# Reading a minibinder's interface with a Nocardia tail protein

The binder starts out covering a patch of strands and loops near the target's C terminus, where aromatic and aliphatic side chains lie beside a strand edge open to backbone pairing. The target is a minor tail protein gp31 C-terminal domain-containing protein from Nocardia, possibly just one domain of it, and the binder is a miniprotein of 86 residues.

Target sequence: MTIIADRIIDIGHSRAVRQIAFTARDIRKDHSGSGVVIRYNHLVEILPDGSFTSPDLDPGPADVTIGNQVYPILVPDTGGTVKLWDLLDAHLPLPPSTGLSDYVRNAGGVDRIVWMTEAEFTALPARDPNTTYLTY

Starting binder: GHHRTYEKLLRYPLPAPGRKVTAHLPLNGRTITAIARNERTPELPYPVDVTARDEDGNDVPVLAGLDLEGDVPRLQLRIMLREEDN

Predicted structure:
């Protein structure tokens, strides 16, 4: 669980919006495994100084809505408070040299990646020694 | 020392919440099984639990990073197999 807090202002340093919304990106079990987290906006009031503090949020992929814009974030499991900026900054695009596609590498080589079900993998007559199998 | 470390770097979409991805990867003539679960762990800054095992069930060190760039979050794994030279 993590609390998110920050200050949301416009370019003129005024409160631009009165509310910020957080929602889980997908339906899922909650962090304890006892409940269900649904895709529903949790509204948080923004104070006149532009500041907000969320309740303790369930960790996982989420969307933040500020005005009419939606930003993807990953809510961490810190047991504390983090700034919204740190979550948005971590989601910013990386330079192209860091890779933007799926891959597997060994010491400068690139292996094949093949996706399949666990059942399909178990049924394989033989494994290819140059292939990494990702099963779901 | 008399140890060698063999590495594979793996990058793929973060599994959906409550789901897992199992990687069966060849490394130095062995098959390493690396399992990534999208669920809470106290030791990670994100709710992703990653473990790796060799064919004999021994722990294989793995480091996990989460890349939030692009259209979907991606998991980056560094699997490190240490072999003794004897």
């Amino acid at each position: 669980m993590t609390i998110i807090a920050d200050r949301i202002i416009d370019i003129g340093h005024s409160r631009a919006v009165r509310q910020i919304a957080f929602t889980a990106r997908d339906i899922r079990k909650d962090h304890s495994g006892s409940g269900v987290v649904i895709r529903y906006n949790h509204l948080v009031e923004i104070l006149p100084d532009g500041s907000f503090t969320s309740p303790d949020l369930d960790p996982g992929p989420a969307d933040v809505t500020i005005g009419n814009q939606v930003y993807p974030i990953l809510v961490p499991d810190t047991g504390g408070t983090v700034k919204l900026w740190d979550l948005l900054d971590a989601h910013l695009p990386l330079p192209p040299s860091t890779g933007l596609s799926d891959y597997v590498r060994n010491a400068g080589g690139v292996d094949r990646i093949v996706w399949m079900t666990e059942a399909e993998f178990t049924a394989l007559p033989a494994r290819d020694p140059n292939t990494t199998y990702l099963t779901y | 020392g008399h140890h060698r470390t063999y590495e594979k770097l793996l990058r793929y979409p973060l599994p959906a919440p409550g789901r897992k991805v199992t990687a069966h990867l060849p490394l130095n003539g062995r098959t390493i099984t690396a399992i990534a679960r999208n669920e809470r762990t106290p030791e990670l800054p994100y709710p992703v639990d990653v473990t790796a095992r060799d064919e004999d069930g021994n722990d294989v060190p793995v480091l996990a990073g989460l890349d939030l760039e692009g259209d979907v979050p991606r998991l980056q794994l560094r699997i490190m197999l240490r072999e003794e030279d004897n």

Every structure and binding outcome here comes from computation, not from experiment.

The binder's strand 2 pairs with the target, T22 forming backbone hydrogen bonds with target T135, and H24 with target Y133. On binder strand 1, Y12 and P13 rest against target W115. Salt bridges join binder K8 to target D111 and binder K20 to target E118. Each variant is built on the template, meaning the best design so far.

## Strand 2 and the outlying positions

Predicted effect on affinity, R74D: none to speak of. This position on binder strand 6 has no lasting contact with the target, whichever charge it carries. The pose shifts and binder L10 meets target I113, but the starting design remains the template.

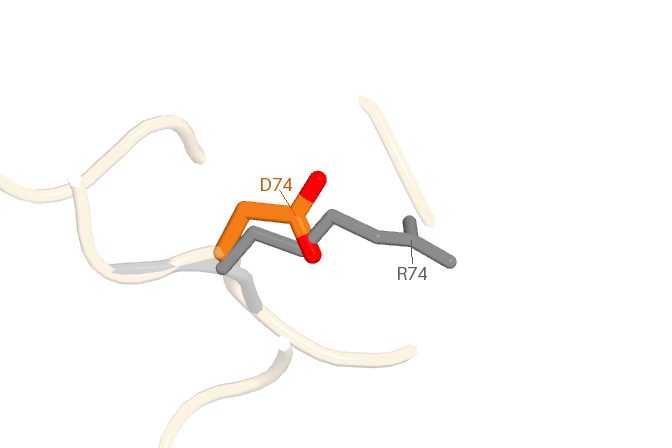
R74D, with no target residue near enough to draw; close-ups show old side chains in gray, new ones in orange and target residues in blue. Only one of the repeated predictions is pictured each time, with dashes for its possible hydrogen bonds; some don't hold up in repeat predictions, and the text doesn't count them.

E43D/P47R probably makes no difference to modelled binding. Both loop positions go from having no stable partner to forming salt bridges, binder D43 with target K29 and binder R47 with target D77. Exposed charge pairs often gain little over their interactions with water, which may apply here. Neither substitution is kept.

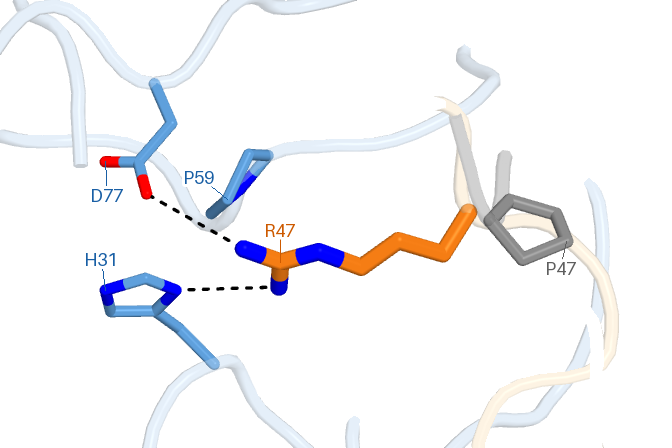
P47R with target H31, P59 and D77.

If L25Q/E69D is introduced into the binder, binding is predicted to weaken. Binder L25 lies against target T132, whereas glutamine hydrogen-bonds to T132 and the backbone of target P129. Binder position 69 stays unengaged. As the pose shifts, binder Y12 leaves target W115, and binder H24 loses its packing on target Y133 and its hydrogen bond to T135. The new polar contacts seem a poor exchange, and the template stands.

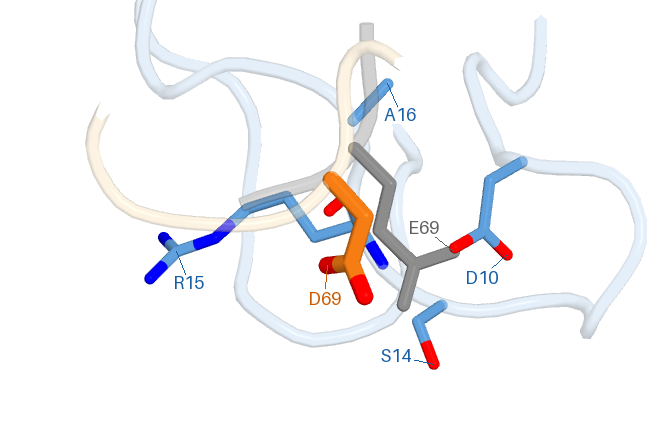
E69D with target D10, S14, R15 and A16.

The P73E variant is predicted to bind the target far worse. Binder P73 sits in a loop with no persistent target contact, yet the variant cannot be placed reliably on the target. Contacts do not explain this; perhaps proline's rigidity holds the loop in shape. The proline stays.

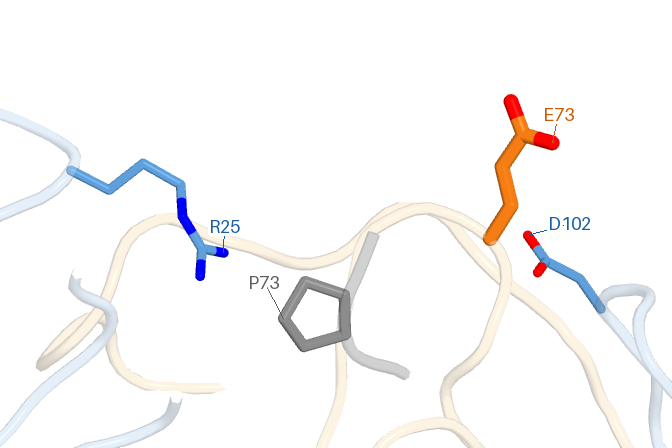
P73E, laid onto the template's pose, with target R25 and D102.

Effect on affinity, L68I: none expected. Neither isomer at this binder loop position engages the target. A shift in pose brings binder R78 near the like charge of target R105, with no evident net cost. The template is unchanged.

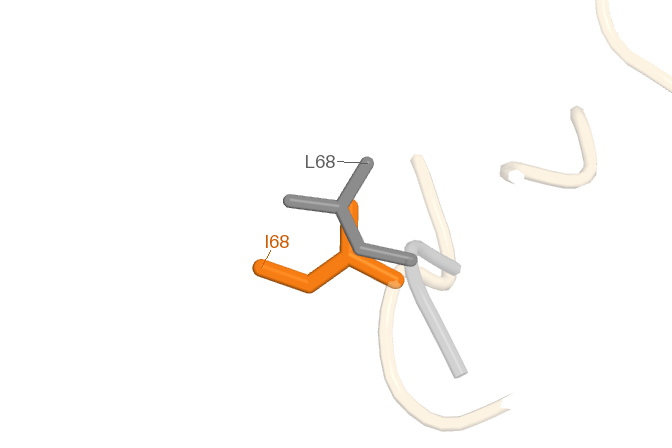
L68I, with no target residue near enough to draw.

H24M probably impairs binding, by this prediction. The binder's histidine lies against target F121, Y133 and T135 and hydrogen-bonds to T135. With methionine, no dependable pose emerges. A flexible, nonpolar chain seems an inadequate replacement for a flat ring that can also hydrogen-bond, and the substitution is dropped.

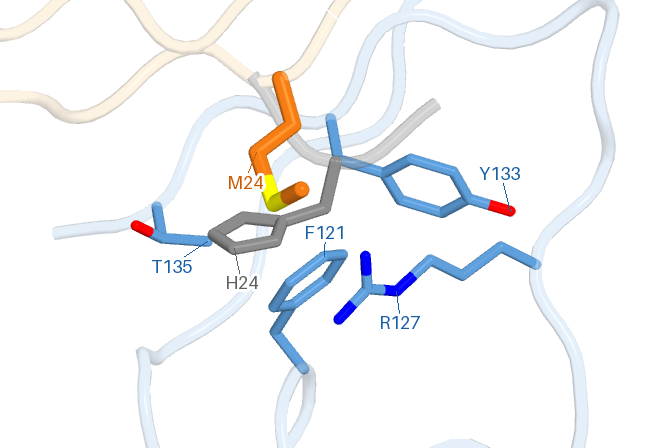
H24M with target F121, R127, Y133 and T135.

If R74M is introduced, binding is expected to stay about the same. Like arginine and aspartate, methionine finds no regular partner on the target. Binder position 74 appears indifferent to charge in this template, which is retained.

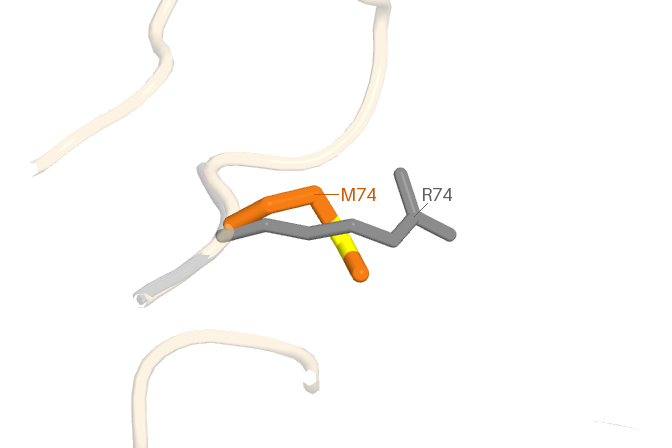
R74M, with no target residue within drawing range.

## Along strands 1 and 2

The L9Y/H24W variant is predicted to bind better, and it becomes the template. Binder L9 only grazes target R105, while tyrosine reaches target L94. Binder W24 preserves the histidine's contacts, including the hydrogen bond to target T135, with a larger ring. The adjusted pose also brings binder L10 onto target L134 and binder P26 onto target T132. More buried surface is a plausible reason, although neither substitution can be credited alone.

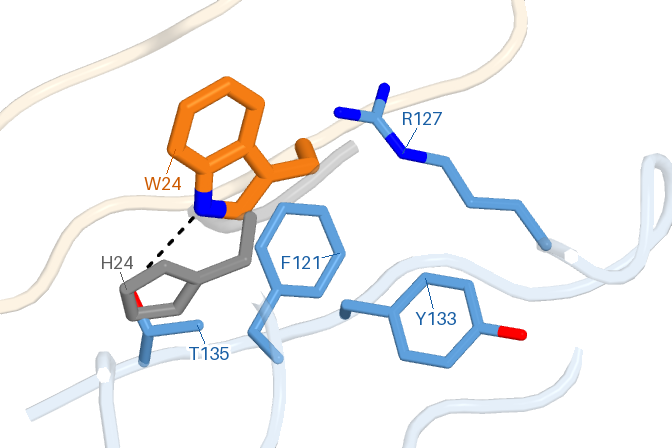
H24W with target F121, R127, Y133 and T135.

Predicted effect on affinity, K8A/Y12H/A23W/L68E: strongly detrimental. No reliable complex is obtained. K8A removes the salt bridge to target D111, and Y12H puts a smaller, more polar ring at the position facing target W115 and L134. A23W adds bulk beside the paired strands, and L68E charges an unengaged loop. The blame cannot be apportioned, and all are discarded.

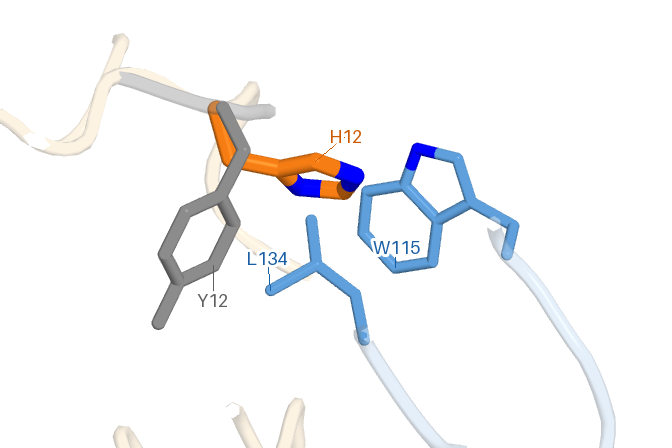
Y12H, laid onto the template's pose, with target W115 and L134.

A23I probably impairs binding, and the predicted loss is large. Binder A23 just brushes target Y133 and L134. Isoleucine presses on L134, but binder L10 loses that same partner and binder P26 leaves target T132. The branched side chain may wedge the surfaces apart, so alanine stays.

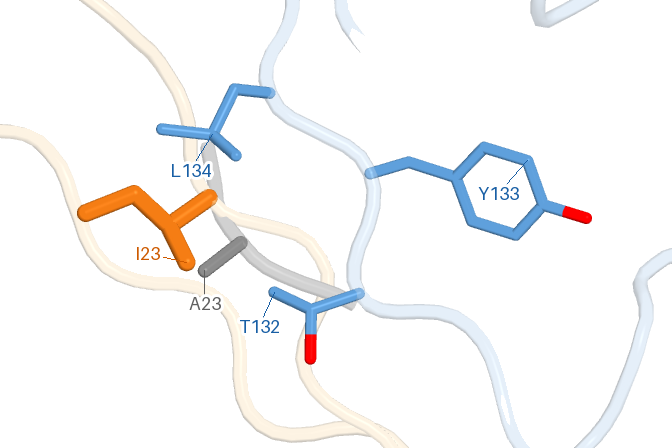
A23I with target T132, Y133 and L134.

If Y9L/E69D is introduced, modelled binding weakens. Binder position 9 gives up target L94 for a glancing contact with N106, and binder P26 slips off target T132. Lost tyrosine packing is a reasonable explanation, since binder position 69 remains out of contact, but E69D is not tested separately. The template keeps Y9 and E69.

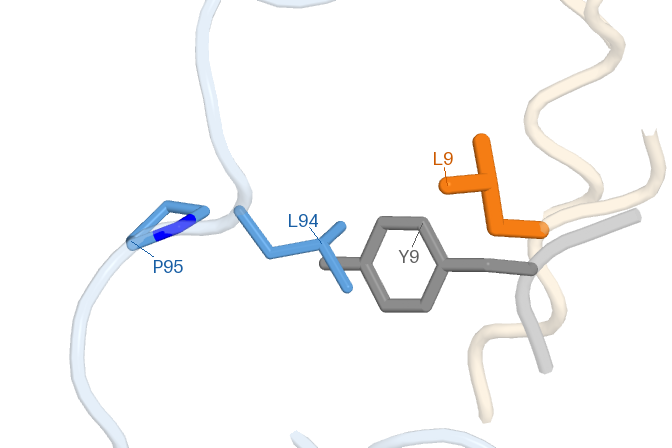
Y9L with target L94 and P95.

The P26K/L66D variant is expected to bind worse. Binder P26 fits against target P129, T131 and T132, whereas lysine retains only P129. On binder strand 5, L66 skims target L74 and H91, while aspartate packs against L74, hydrogen-bonds to H91 and forms a salt bridge with target R25. These gains apparently fail to offset the losses, which include binder L10's contact with target L134 and binder W24's hydrogen bond to target T135. The pair is set aside.

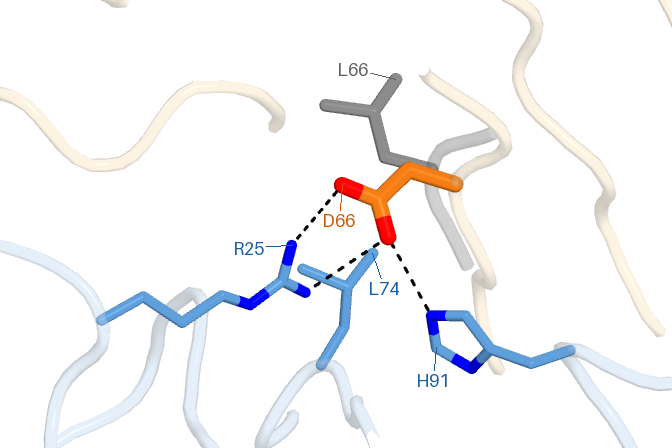
L66D with target R25, L74 and H91.

## Strand 1 and the neighboring surface

Predicted effect on affinity, E7L/K8V/Y9L/R78Y: beneficial. Binder position 7 moves from target Y103 to L74 and L92, adding a backbone hydrogen bond to N106. Binder V8 trades the salt bridge with target D111 for packing on A107, and binder Y78 trades one with target D89 for P61, L74 and L92. Binder position 9 leaves target L94, lies against Y103 and pairs its backbone with R105.

Nonpolar packing and strand pairing seem to outweigh the lost charge pairs, and the whole set enters the template. Notice that Y9L has now appeared in both a losing and a winning combination.

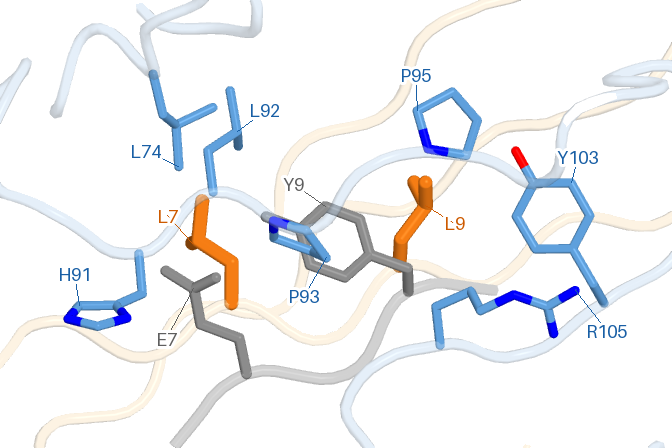
E7L and Y9L with target L74, L92, Y103, R105 and nearby residues.

L10V probably impairs binding, severely so in the model. Binder L10 spans target V104 and L134, while the shorter valine reaches only V104. Nearby contacts rearrange, and binder L7 loses its hydrogen bond to target N106. Reach and shape appear to matter here, and leucine is retained.

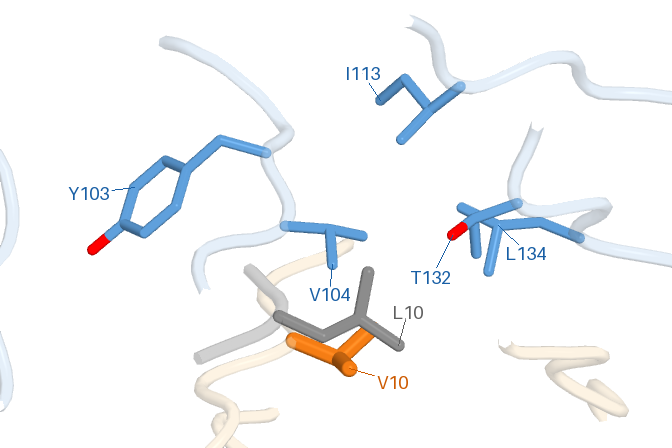
L10V with target Y103, V104, I113, T132 and L134.

If T5S/L9A/V48P/E69P is introduced, predicted binding stays about the same. Binder A9 touches target P93 instead of Y103 but keeps the backbone pairing with R105, which may matter more than side-chain size in this pose. Binder positions 5, 48 and 69, previously unengaged, make faint contacts at most. None of these substitutions is adopted.

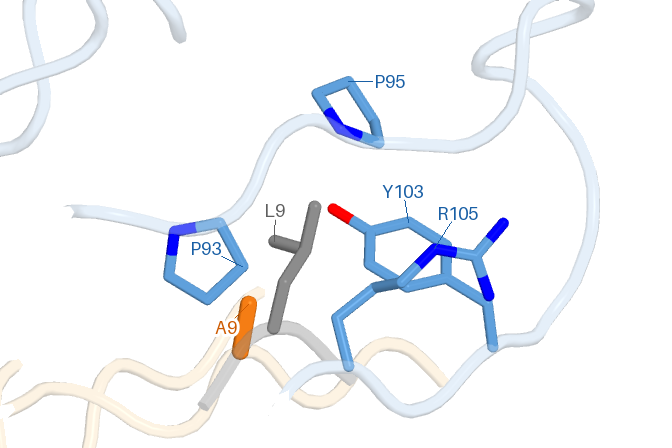
L9A with target P93, P95, Y103 and R105.

The L9V/A64G/G65S/Q76E variant is predicted to bind about equally. Binder V9 loses the packing on target Y103 but still pairs with R105, and binder E76 hydrogen-bonds to target Y103 as glutamine does. Binder positions 64 and 65 lose only marginal contacts with target R28 and D26. The preserved hydrogen bonds may explain the tie, and the template stands.

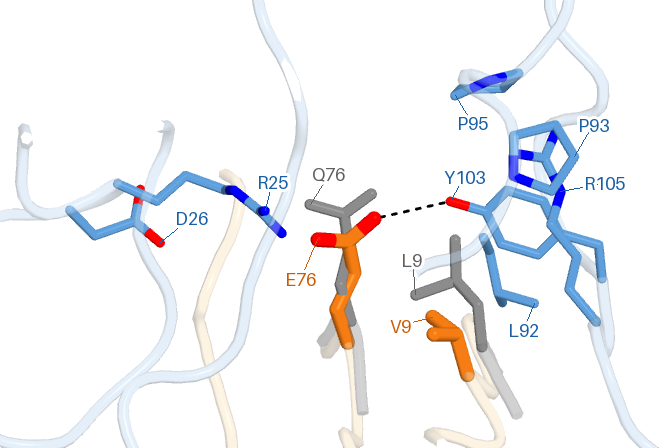
L9V and Q76E with target R25, D26, Y103, R105 and nearby residues.

## Around strands 5 and 6

Predicted effect on affinity, G65M: beneficial. Glycine on binder strand 5 scarcely reaches target D26. In a shifted pose, methionine settles against target D6, I8, L84 and W85, a largely nonpolar site that seems well suited to a long, flexible side chain. Binder L9 moves from target Y103 onto W85, D89 and L92, though binder L7 and V8 lose contacts with target N106 and A107. Made alone, G65M earns the credit and joins the template.

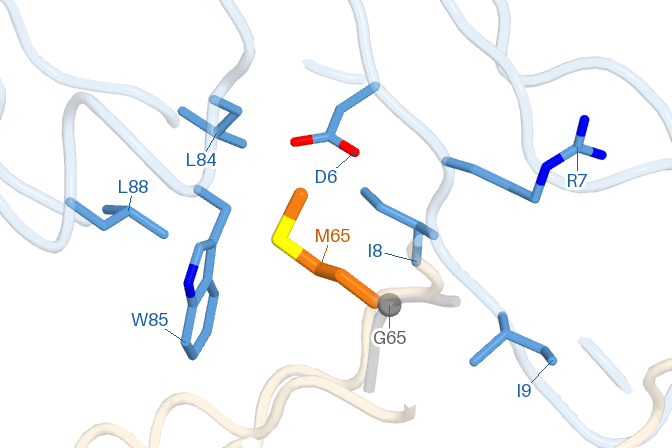
G65M with target D6, R7, I8, I9, L84, W85 and L88.

A23G/R74L probably impairs binding, with a large computed loss. Binder R74 by now lies against target S101 and forms a salt bridge with D102; leucine does neither, and the binder adopts a different pose. Binder G23 brushes target Y133 and L134 as alanine does, but glycine may loosen the strand. Either substitution could be responsible, and neither is kept. The earlier tolerance at position 74 need not hold once it touches the target.

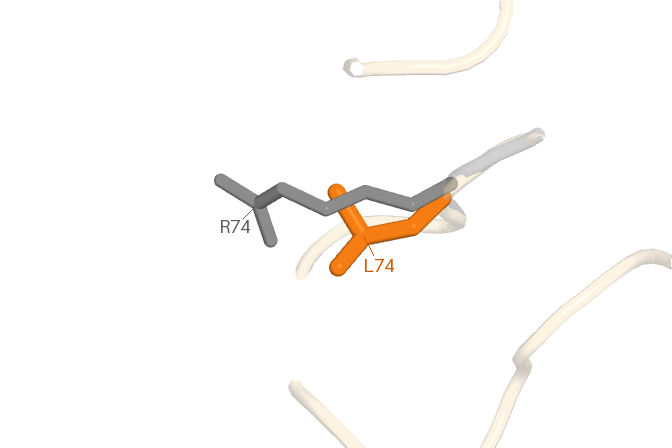
R74L, with no target residue close enough to show.

If L10M/P47M/V48T/L63Y is introduced, binding is predicted to weaken greatly. Binder M10 keeps target V104 but loses L134, as valine does there. Binder T48 gives up valine's contact with target I9, and binder position 47 stays unengaged. Binder L63 fits among target I8, I66 and Y71, whereas the bulkier tyrosine lies against G60, P61 and L74. Binder L9 also leaves target W85, D89 and L92. Several nonpolar fits seem to fail together, and the variant is rejected.

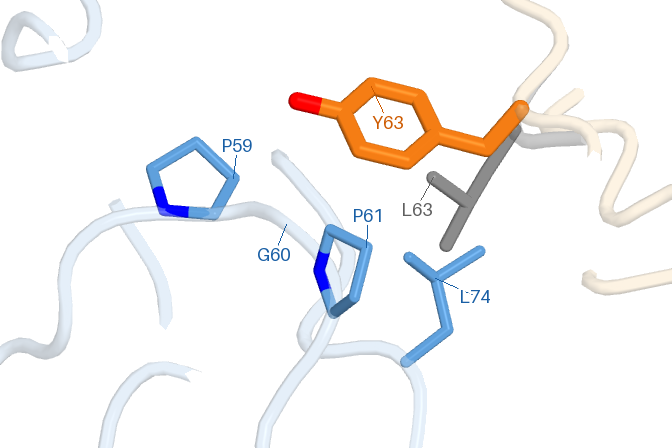
L63Y with target P59, G60, P61 and L74.

## The whole interface

The best design carries E7L/K8V/H24W/G65M/R78Y, with position 9 back at its original leucine. It is predicted to bind far better than the starting binder, and its interface is modelled with confidence.

Final binder: GHHRTYLVLLRYPLPAPGRKVTAWLPLNGRTITAIARNERTPELPYPVDVTARDEDGNDVPVLAMLDLEGDVPRLQLYIMLREEDN

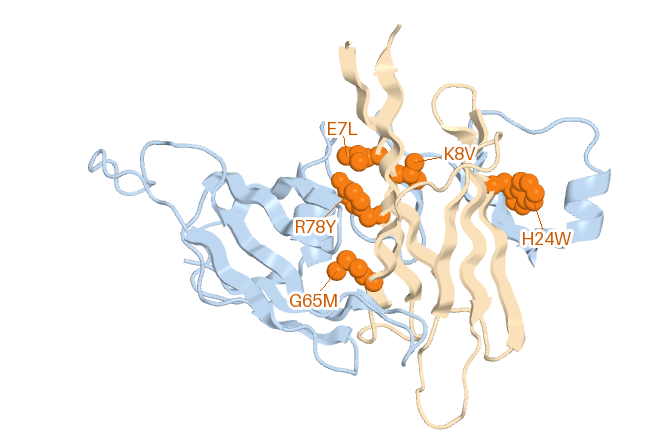
The final complex, with the target in pale blue, the binder in pale orange and side chains that differ from the start as orange spheres.

The predictions favor a binder that pairs backbones with the target's strands: strand 1 with target Y103, R105 and A107, strand 2 with target Y133 and T135, and strand 5 with target R7 and I9.

On that framework, single substitutions support leucine at binder position 10 to span target V104 and L134, a small alanine at 23, methionine at 65 for the site around target I8 and W85, and proline at 73. Binder position 24 appears to want a hydrogen-bonding ring, histidine or tryptophan. Combined substitutions give less direct support to nonpolar binder residues at 7, 8, 25, 26, 48 and 63, tyrosines at 12 and 78, and arginine at 74 facing target D102.

The predictions disfavor adding bulk at binder position 23, shortening 10 or replacing the ring at 24 with methionine. They also give little reason to seek new salt bridges at the expense of close nonpolar packing.